# Fitting a minibinder to a CdiI immunity protein

This site on a CdiI immunity protein domain-containing protein from Mycobacteriaceae poses a mixed chemical problem. Acidic and basic side chains lie among methionines, leucines and aromatic rings, and a 63-residue helical binder has to accommodate them all.

Target sequence: MTGIDIDASEALTLYLKHYPGKNDTEFDAFYGTQSAQAARALVRELLDEAMSLRPDWSHMTLNDAGDFVEAEMHARHPELSPKALECIGNYYTYLMR

Starting binder sequence: SMTPLEIEEEYERQLVIHIRRRHADIEALKAAGADPAEIKRRADEFRDFLAELRAEFLRALAQ

Predicted structure:
Amino acid sequence: MTGIDIDASEALTLYLKHYPGKNDTEFDAFYGTQSAQAARALVRELLDEAMSLRPDWSHMTLNDAGDFVEAEMHARHPELSPKALECIGNYYTYLMR
Amino acid sequence: SMTPLEIEEEYERQLVIHIRRRHADIEALKAAGADPAEIKRRADEFRDFLAELRAEFLRALAQ
């Protein structure tokens, strides 16, 4: 991304802090009106990427698929922190329950 | 007209509904002993559906 530098790990962790509950008030306050939209868009791109991944459902439990998603997202985005990856995995497994 | 937050909330609501339904369908196929090729075909259809849903979401944000 060539614009303003938003830390993906920070944005993911803050966005998902109370997931499946929303954290919009805290998120918007942290980034401010101008940056919140860009930060939310970055988070949405990463979460949609995670949801697009293709675990081998024939041979995986839900927990296996969550682990696969965390590992794959880490491989694609090595800069993502362990906490951000955990948040992504929890997001994935909540939607897939 | 919907705000960007409301559009995202609707998208996430649709994700929850459709992902869980389709995942349950795949699990039912596994429990019935369906051929792995059938399971893969259904998983591919699921992925294609999610891509379409995302495209609708992005169009809504662009207004």
């Amino acid at each position: 991304m060539t614009g303003i530098d938003i830390d993906a790990s920070e944005a993911l962790t803050l966005y998902l802090k109370h997931y499946p509950g929303k954290n919009d008030t805290e998120f918007d306050a942290f980034y401010g009106t101008q940056s919140a939209q860009a930060a939310r868009a970055l988070v949405r791109e990463l979460l949609d990427e995670a949801m697009s991944l293709r675990p081998d459902w024939s041979h995986m439990t839900l927990n296996d698929a969550g682990d696969f998603v965390e590992a794959e997202m880490h491989a694609r985005h090595p800069e993502l922190s362990p906490k951000a990856l955990e948040c992504i995995g929890n997001y994935y497994t909540y939607l897939m329950r | 007209s919907m705000t960007p937050l409301e559009i995202e909330e609707e998208y996430e609501r649709q994700l929850v509904i459709h992902i869980r339904r389709r995942h349950a369908d795949i699990e039912a196929l596994k429990a019935a002993g369906a051929d792995p090729a059938e399971i893969k075909r259904r998983a591919d259809e699921f992925r294609d559906f999610l891509a379409e849903l995302r495209a609708e979401f992005l169009r809504a944000l662009a207004q």

All structures and outcomes here are computed predictions, plausible but untested by experiment. Each candidate alters the parent sequence, meaning the best design up to that point.

## 1. R47Y

Problem: Binder R47, in helix 2, lies against the similarly charged target R54. What does R47Y do?

Solution: Predicted affinity rises sharply, and the change is kept. Y47 rests on target S52, L53 and R54, hydrogen-bonding to W57 and the L53 backbone. It probably both relieves repulsion and fits the loop better.

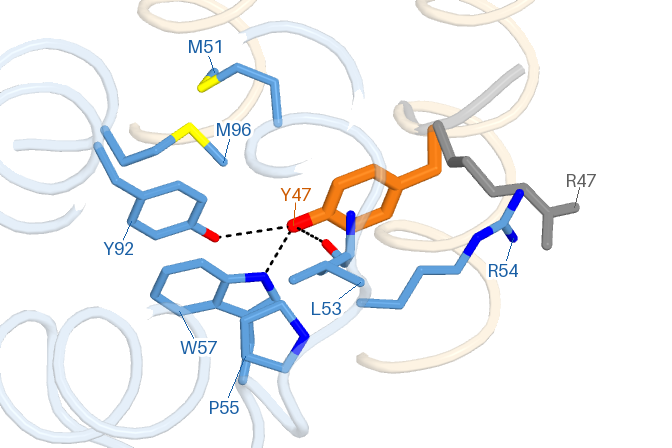
R47Y near target L53, R54 and W57, with the old side chain gray, the new one orange and target residues blue. Throughout, dashed lines are the polar contacts of just the one model drawn; the text follows the consensus of the predictions, so the two can differ.

## 2. I19F and D44Q

Problem: Binder I19, in helix 1, touches target M51, L95 and M96, while binder D44, in helix 2, salt-bridges target R54. How do I19F and D44Q fare?

Solution: The candidate ranks far worse. F19 keeps the same neighbors, and Q44 hydrogen-bonds to target R54. Crowding by the ring, the lost charge pair or both may be responsible.

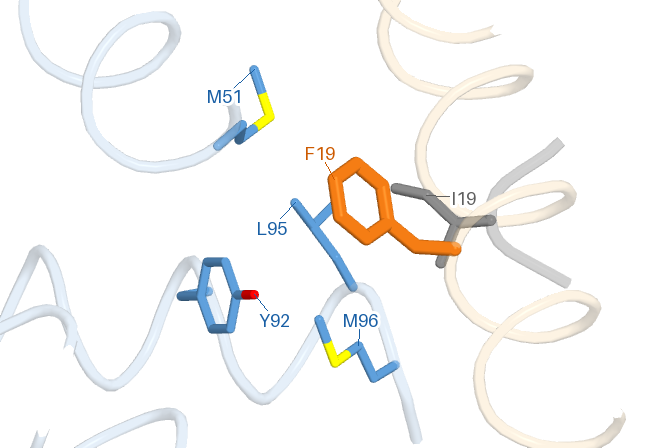
I19F beside target M51, L95 and M96.

## 3. R54H

Problem: Binder R54, in helix 2, forms a salt bridge with target D48. What follows from R54H?

Solution: Predicted binding is weaker. H54 still touches target D48, with a hydrogen bond replacing the bridge. A short, rigid ring may suit this spot less than a long, flexible chain.

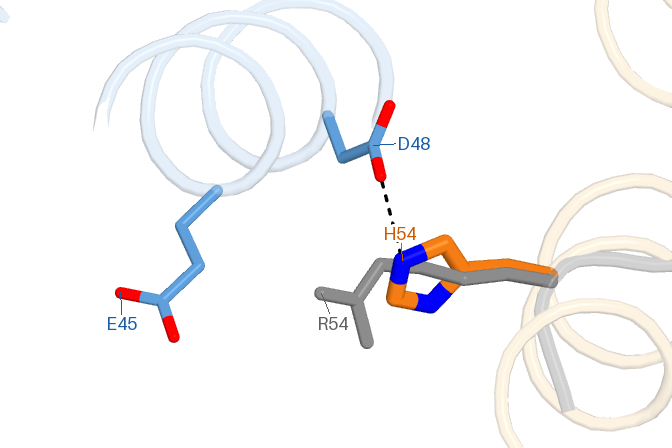
R54H near target E45 and D48.

## 4. K30Y and I39V

Problem: Binder K30, in helix 1, hydrogen-bonds to the target W57 backbone, and binder I39, in helix 2, rests on target W57 and S58. How do K30Y and I39V rank?

Solution: The pair is far inferior by the score. Y30 only grazes the loop and V39 makes no lasting contact, so either change could loosen the hold here.

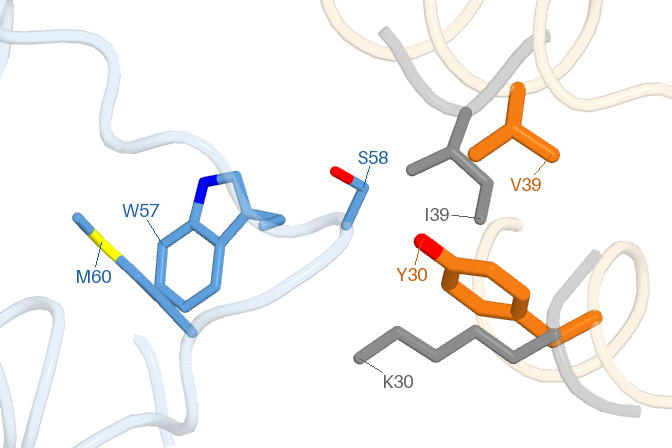
K30Y and I39V by target W57, S58 and M60.

## 5. I19Y

Problem: Binder I19 sits among target M51, L95 and M96. What does I19Y do alone?

Solution: Predicted affinity falls. Y19 hydrogen-bonds to the target M51 backbone but leaves L95. As with phenylalanine, the ring is probably too bulky.

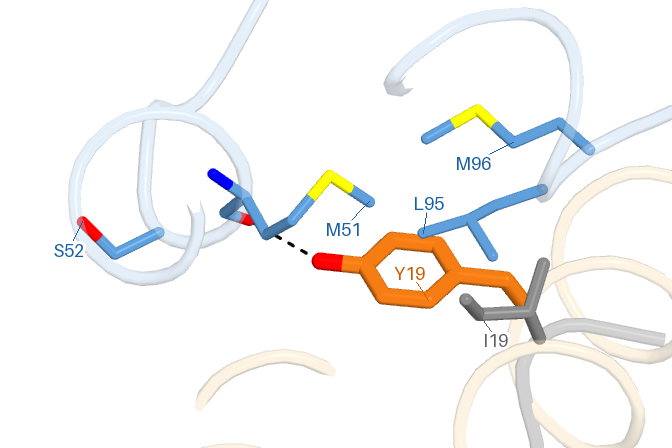
I19Y among target M51, L95 and M96.

## 6. E9D and I19S

Problem: In helix 1, binder E9 has no regular partner, while I19 meets target M51, L95 and M96. What happens with E9D and I19S?

Solution: This candidate ranks better, and both changes join the parent sequence. D9 salt-bridges target K22, S19 touches target L95 and M96, and binder L15 and V16 now reach target L95. Serine may let the helix settle closer, though neither change is tested alone.

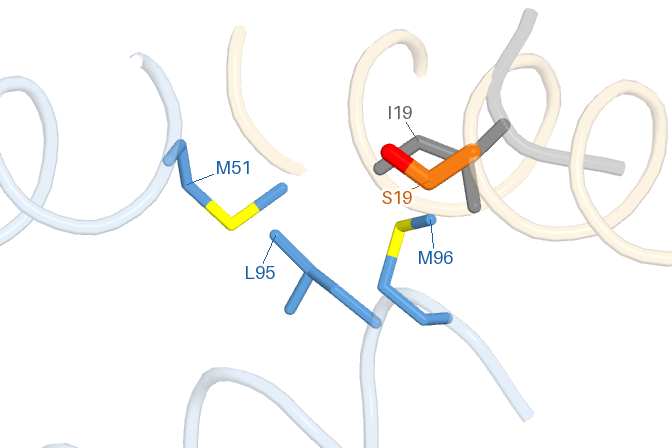
I19S with target M51, L95 and M96.

## 7. A34V and K40N

Problem: Neither binder A34, in the loop, nor K40, in helix 2, consistently touches the target. Do A34V and K40N matter?

Solution: The ranking is about level, so neither is kept. V34 stays free, while N40 hydrogen-bonds to target D56 and S58, perhaps merely replacing bonds to water.

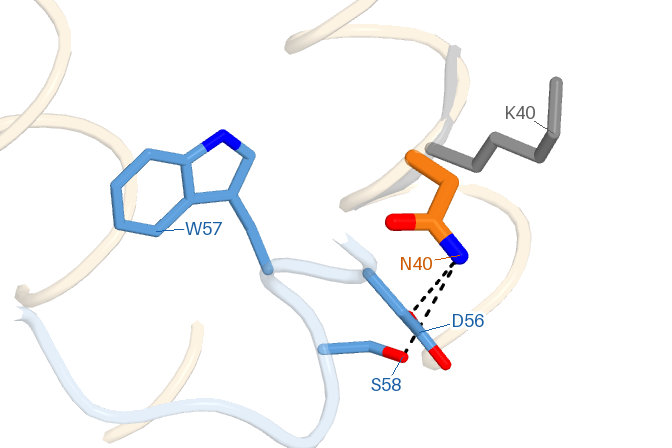
K40N near target D56 and S58.

## 8. R20Q

Problem: Binder R20, in helix 1, hydrogen-bonds to the target Y94 backbone and leans on target Y94 and the positive R97. What does R20Q bring?

Solution: Predicted binding is much the same, and R20 stays. Q20 only brushes target L95 and R97. Reduced repulsion may offset the lost contacts.

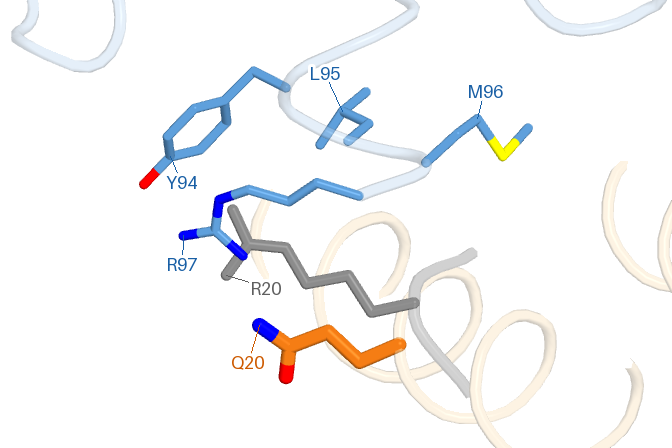
R20Q beside target Y94, L95 and R97.

## 9. L5Q and K30I

Problem: In helix 1, binder L5 touches target R40, and binder K30 bonds to the backbone of target W57 and M60. How do L5Q and K30I compare?

Solution: Predicted affinity hardly moves, and the parent sequence stands. Both new residues make only glancing contact, suggesting that the old interactions are dispensable.

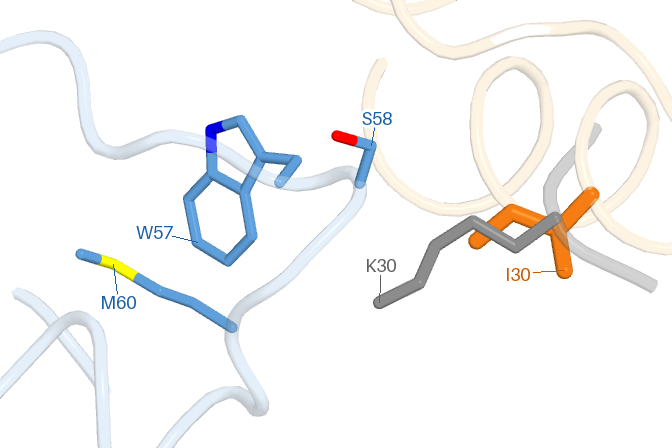
K30I near target W57 and M60.

## 10. A43I and F57L

Problem: In helix 2, binder A43 skims target W57, and binder F57 lies against target R44. What results from A43I and F57L?

Solution: The candidate is inferior by the score. I43 presses on target W57 and L57 still meets target R44, so these contacts do not explain the decline.

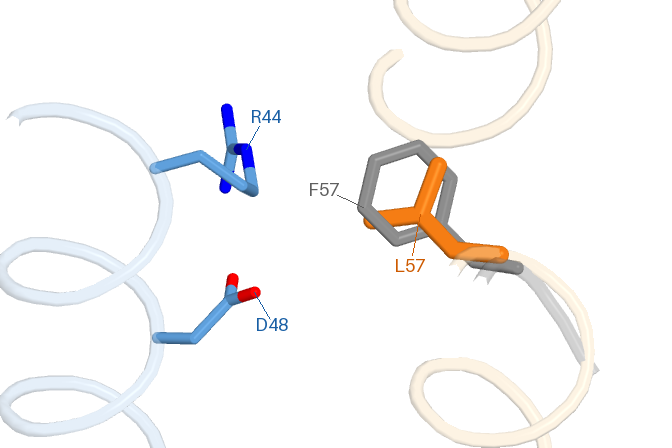
F57L by target R44 and D48.

## 11. S19D and H23T

Problem: Binder S19 touches target L95 and M96. A turn further along helix 1, H23 contacts target W57, L62 and M96, also bonding to the M96 backbone. What do S19D and H23T do?

Solution: They rank far worse, and no reliable bound arrangement emerges. Burying aspartate's charge in a nonpolar patch is a plausible cause, though losing histidine may contribute.

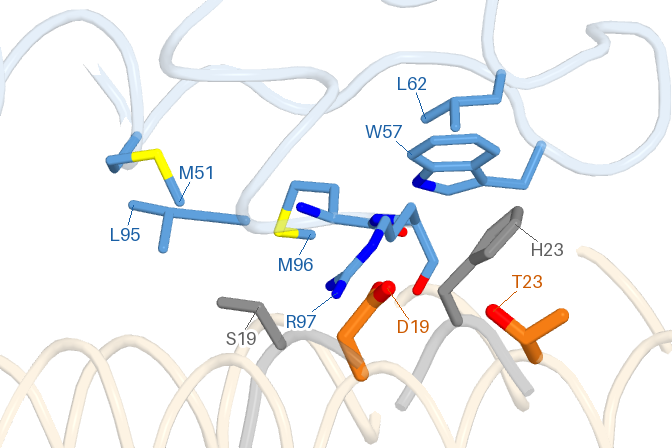
S19D and H23T with target W57, L62, L95 and M96.

## 12. E8Y and Y11D

Problem: In helix 1, binder E8 salt-bridges target R40 and R44 and hydrogen-bonds to Y15. Binder Y11 covers target R44 and D48, hydrogen-bonding to the latter. How do E8Y and Y11D fare?

Solution: Predicted binding is much weaker. Y8 lies on both arginines, and D11 pairs with target R44. That bridge apparently cannot replace the original polar network.

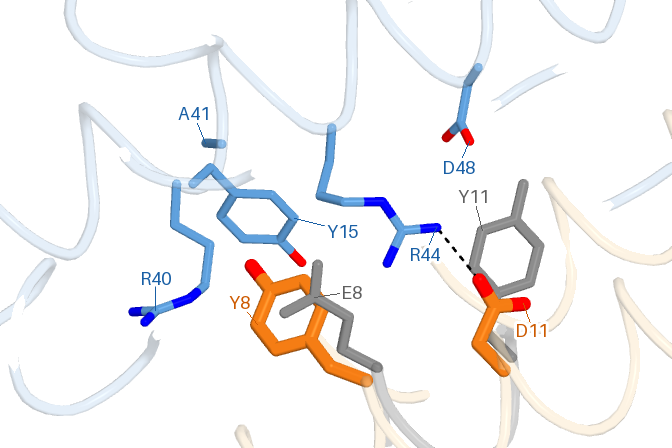
E8Y and Y11D facing target Y15, R40, R44 and D48.

## 13. K30E and I39V

Problem: Binder K30 bonds to the target backbone at W57 and M60, while binder I39 touches target W57 and S58. What follows from K30E and I39V?

Solution: Predicted affinity falls steeply, and neither new residue holds a contact. Candidate 4 shares I39V, whereas candidate 9 tolerates losing lysine, so valine is the likelier cause, although it is not isolated.

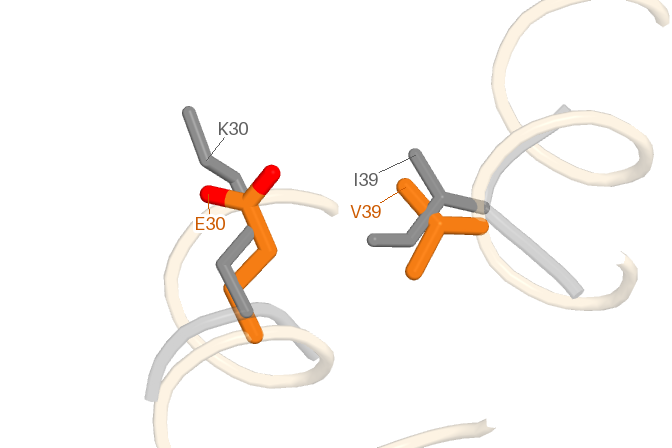
K30E and I39V, with the old binder overlaid on the new pose and no target residue near enough to draw.

## 14. R22F and H23L

Problem: Binder R22, in helix 1, lacks a stable partner, while H23 meets target W57, L62 and M96 and bonds to the M96 backbone. Where do R22F and H23L rank?

Solution: The pair is superior by the score and is carried forward. F22 lies against target W57 and M96, and L23 keeps histidine's neighbors without the hydrogen bond. Together they probably bury this nonpolar patch more fully.

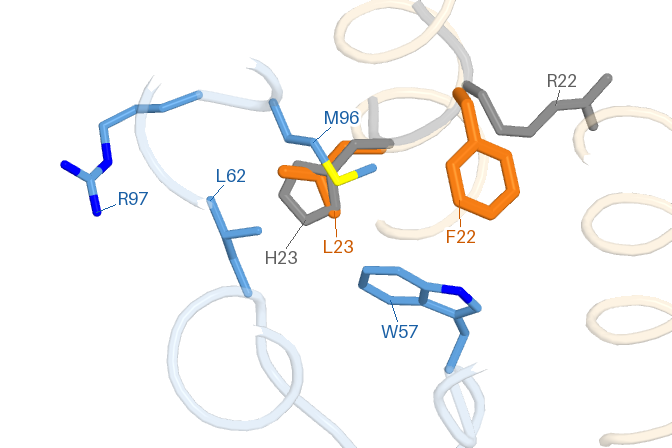
R22F and H23L beside target W57, L62 and M96.

## 15. L23M and R54K

Problem: Binder L23 contacts target W57, L62 and M96, and binder R54 pairs with target D48. What do L23M and R54K change?

Solution: Predicted binding is similar, so neither is adopted. M23 covers the same patch, and K54 bridges target E45 and D48. Both largely preserve the existing chemistry.

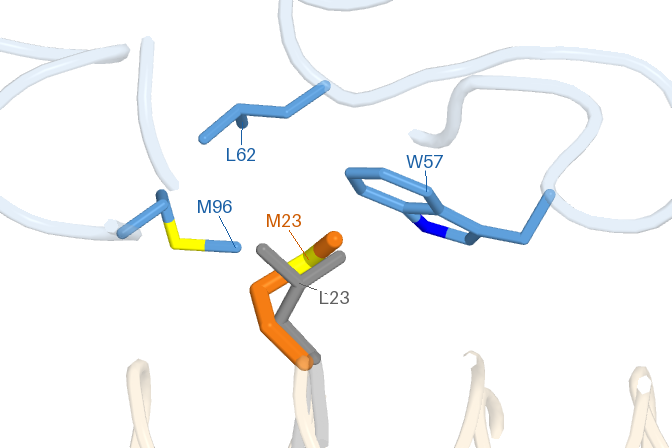
L23M among target W57, L62 and M96.

## 16. K30R and R54M

Problem: Binder K30 bonds to the target loop backbone and touches S58, while binder R54 bridges target D48. How do K30R and R54M compare?

Solution: They rank alongside the parent sequence, which stays. R30 keeps the backbone bonds and touches target H59. M54 rests on target D48 without a bridge, suggesting that reach and flexibility matter more than charge there.

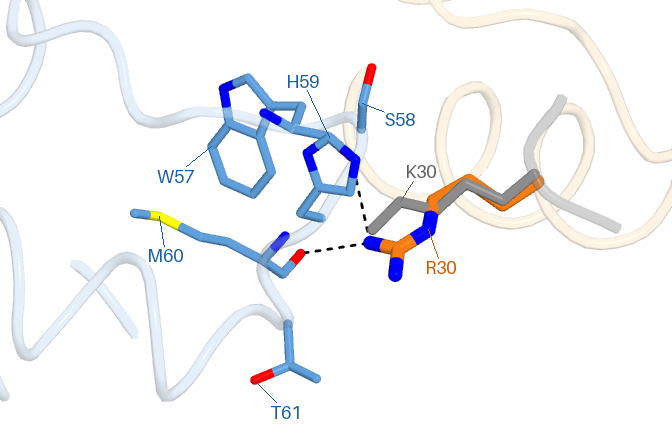
K30R near target W57, H59 and M60.

## 17. E12N

Problem: Binder E12, in helix 1, salt-bridges target R44 and hydrogen-bonds to target Y91. What does E12N do?

Solution: Predicted affinity holds steady, and E12 remains. N12 hydrogen-bonds to target R44, which may suffice while binder E8 supplies a countercharge.

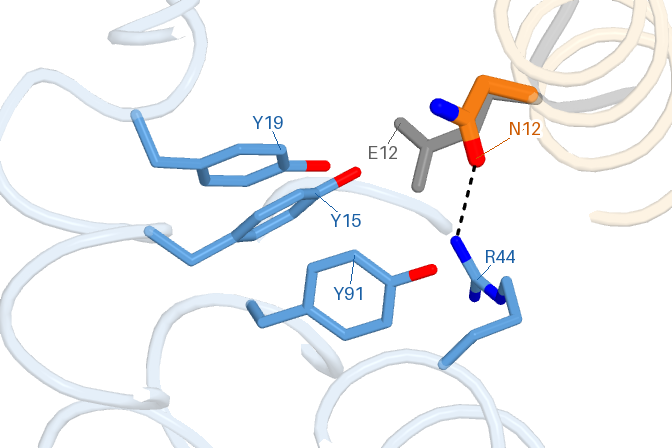
E12N by target Y15, R44 and Y91.

## 18. D9E and V16M

Problem: In helix 1, binder D9 pairs with target K22, and binder V16 grazes target L95. What comes of D9E and V16M?

Solution: The candidate is comparable by the score and is not kept. E9 loses the bridge, while M16 reaches target Y94 and L95. The effects may cancel, or both may be small.

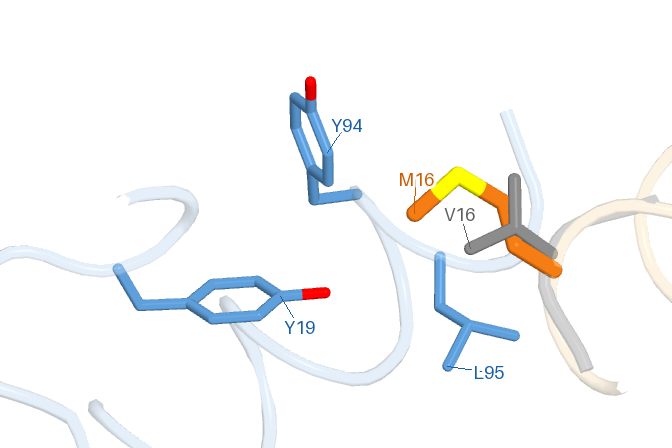
V16M near target Y94 and L95.

## What this target wants

Candidate 14 is the best overall. It carries E9D, I19S, R22F, H23L and R47Y, ranks far better than the start, and has a confidently predicted interface.

Final binder sequence: SMTPLEIEDEYERQLVIHSRRFLADIEALKAAGADPAEIKRRADEFYDFLAELRAEFLRALAQ

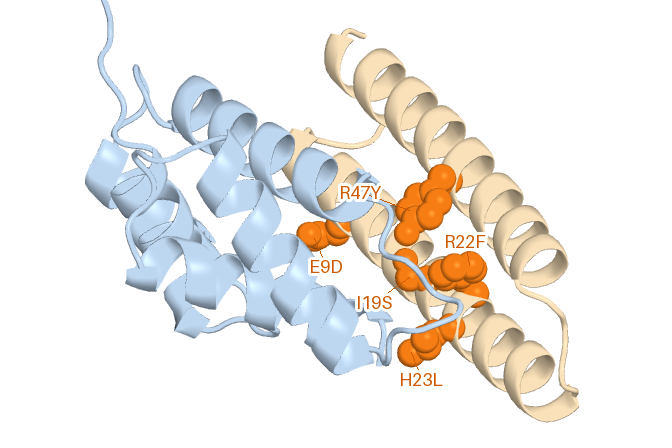
The final complex, with the target pale blue, the binder pale orange and side chains that differ from the start as orange spheres.

The predictions most clearly favor tyrosine at binder position 47, against the target loop around L53 and W57. They also favor nonpolar side chains at binder positions 22 and 23, over target W57 and M96, with a small, uncharged residue at binder position 19. Paired changes support keeping binder I39 against the loop, and binder E8 and Y11 facing target R40, R44 and D48. Binder position 54 appears to prefer a long, flexible chain, while positions 12, 20 and 30 tolerate some substitution.

In the binder, the predictions argue against arginine at 47, aromatic rings at 19 and histidine at 54. Less certainly, because the changes come in pairs, they discourage an acid at 19, a shorter side chain at 39, and A43I combined with F57L.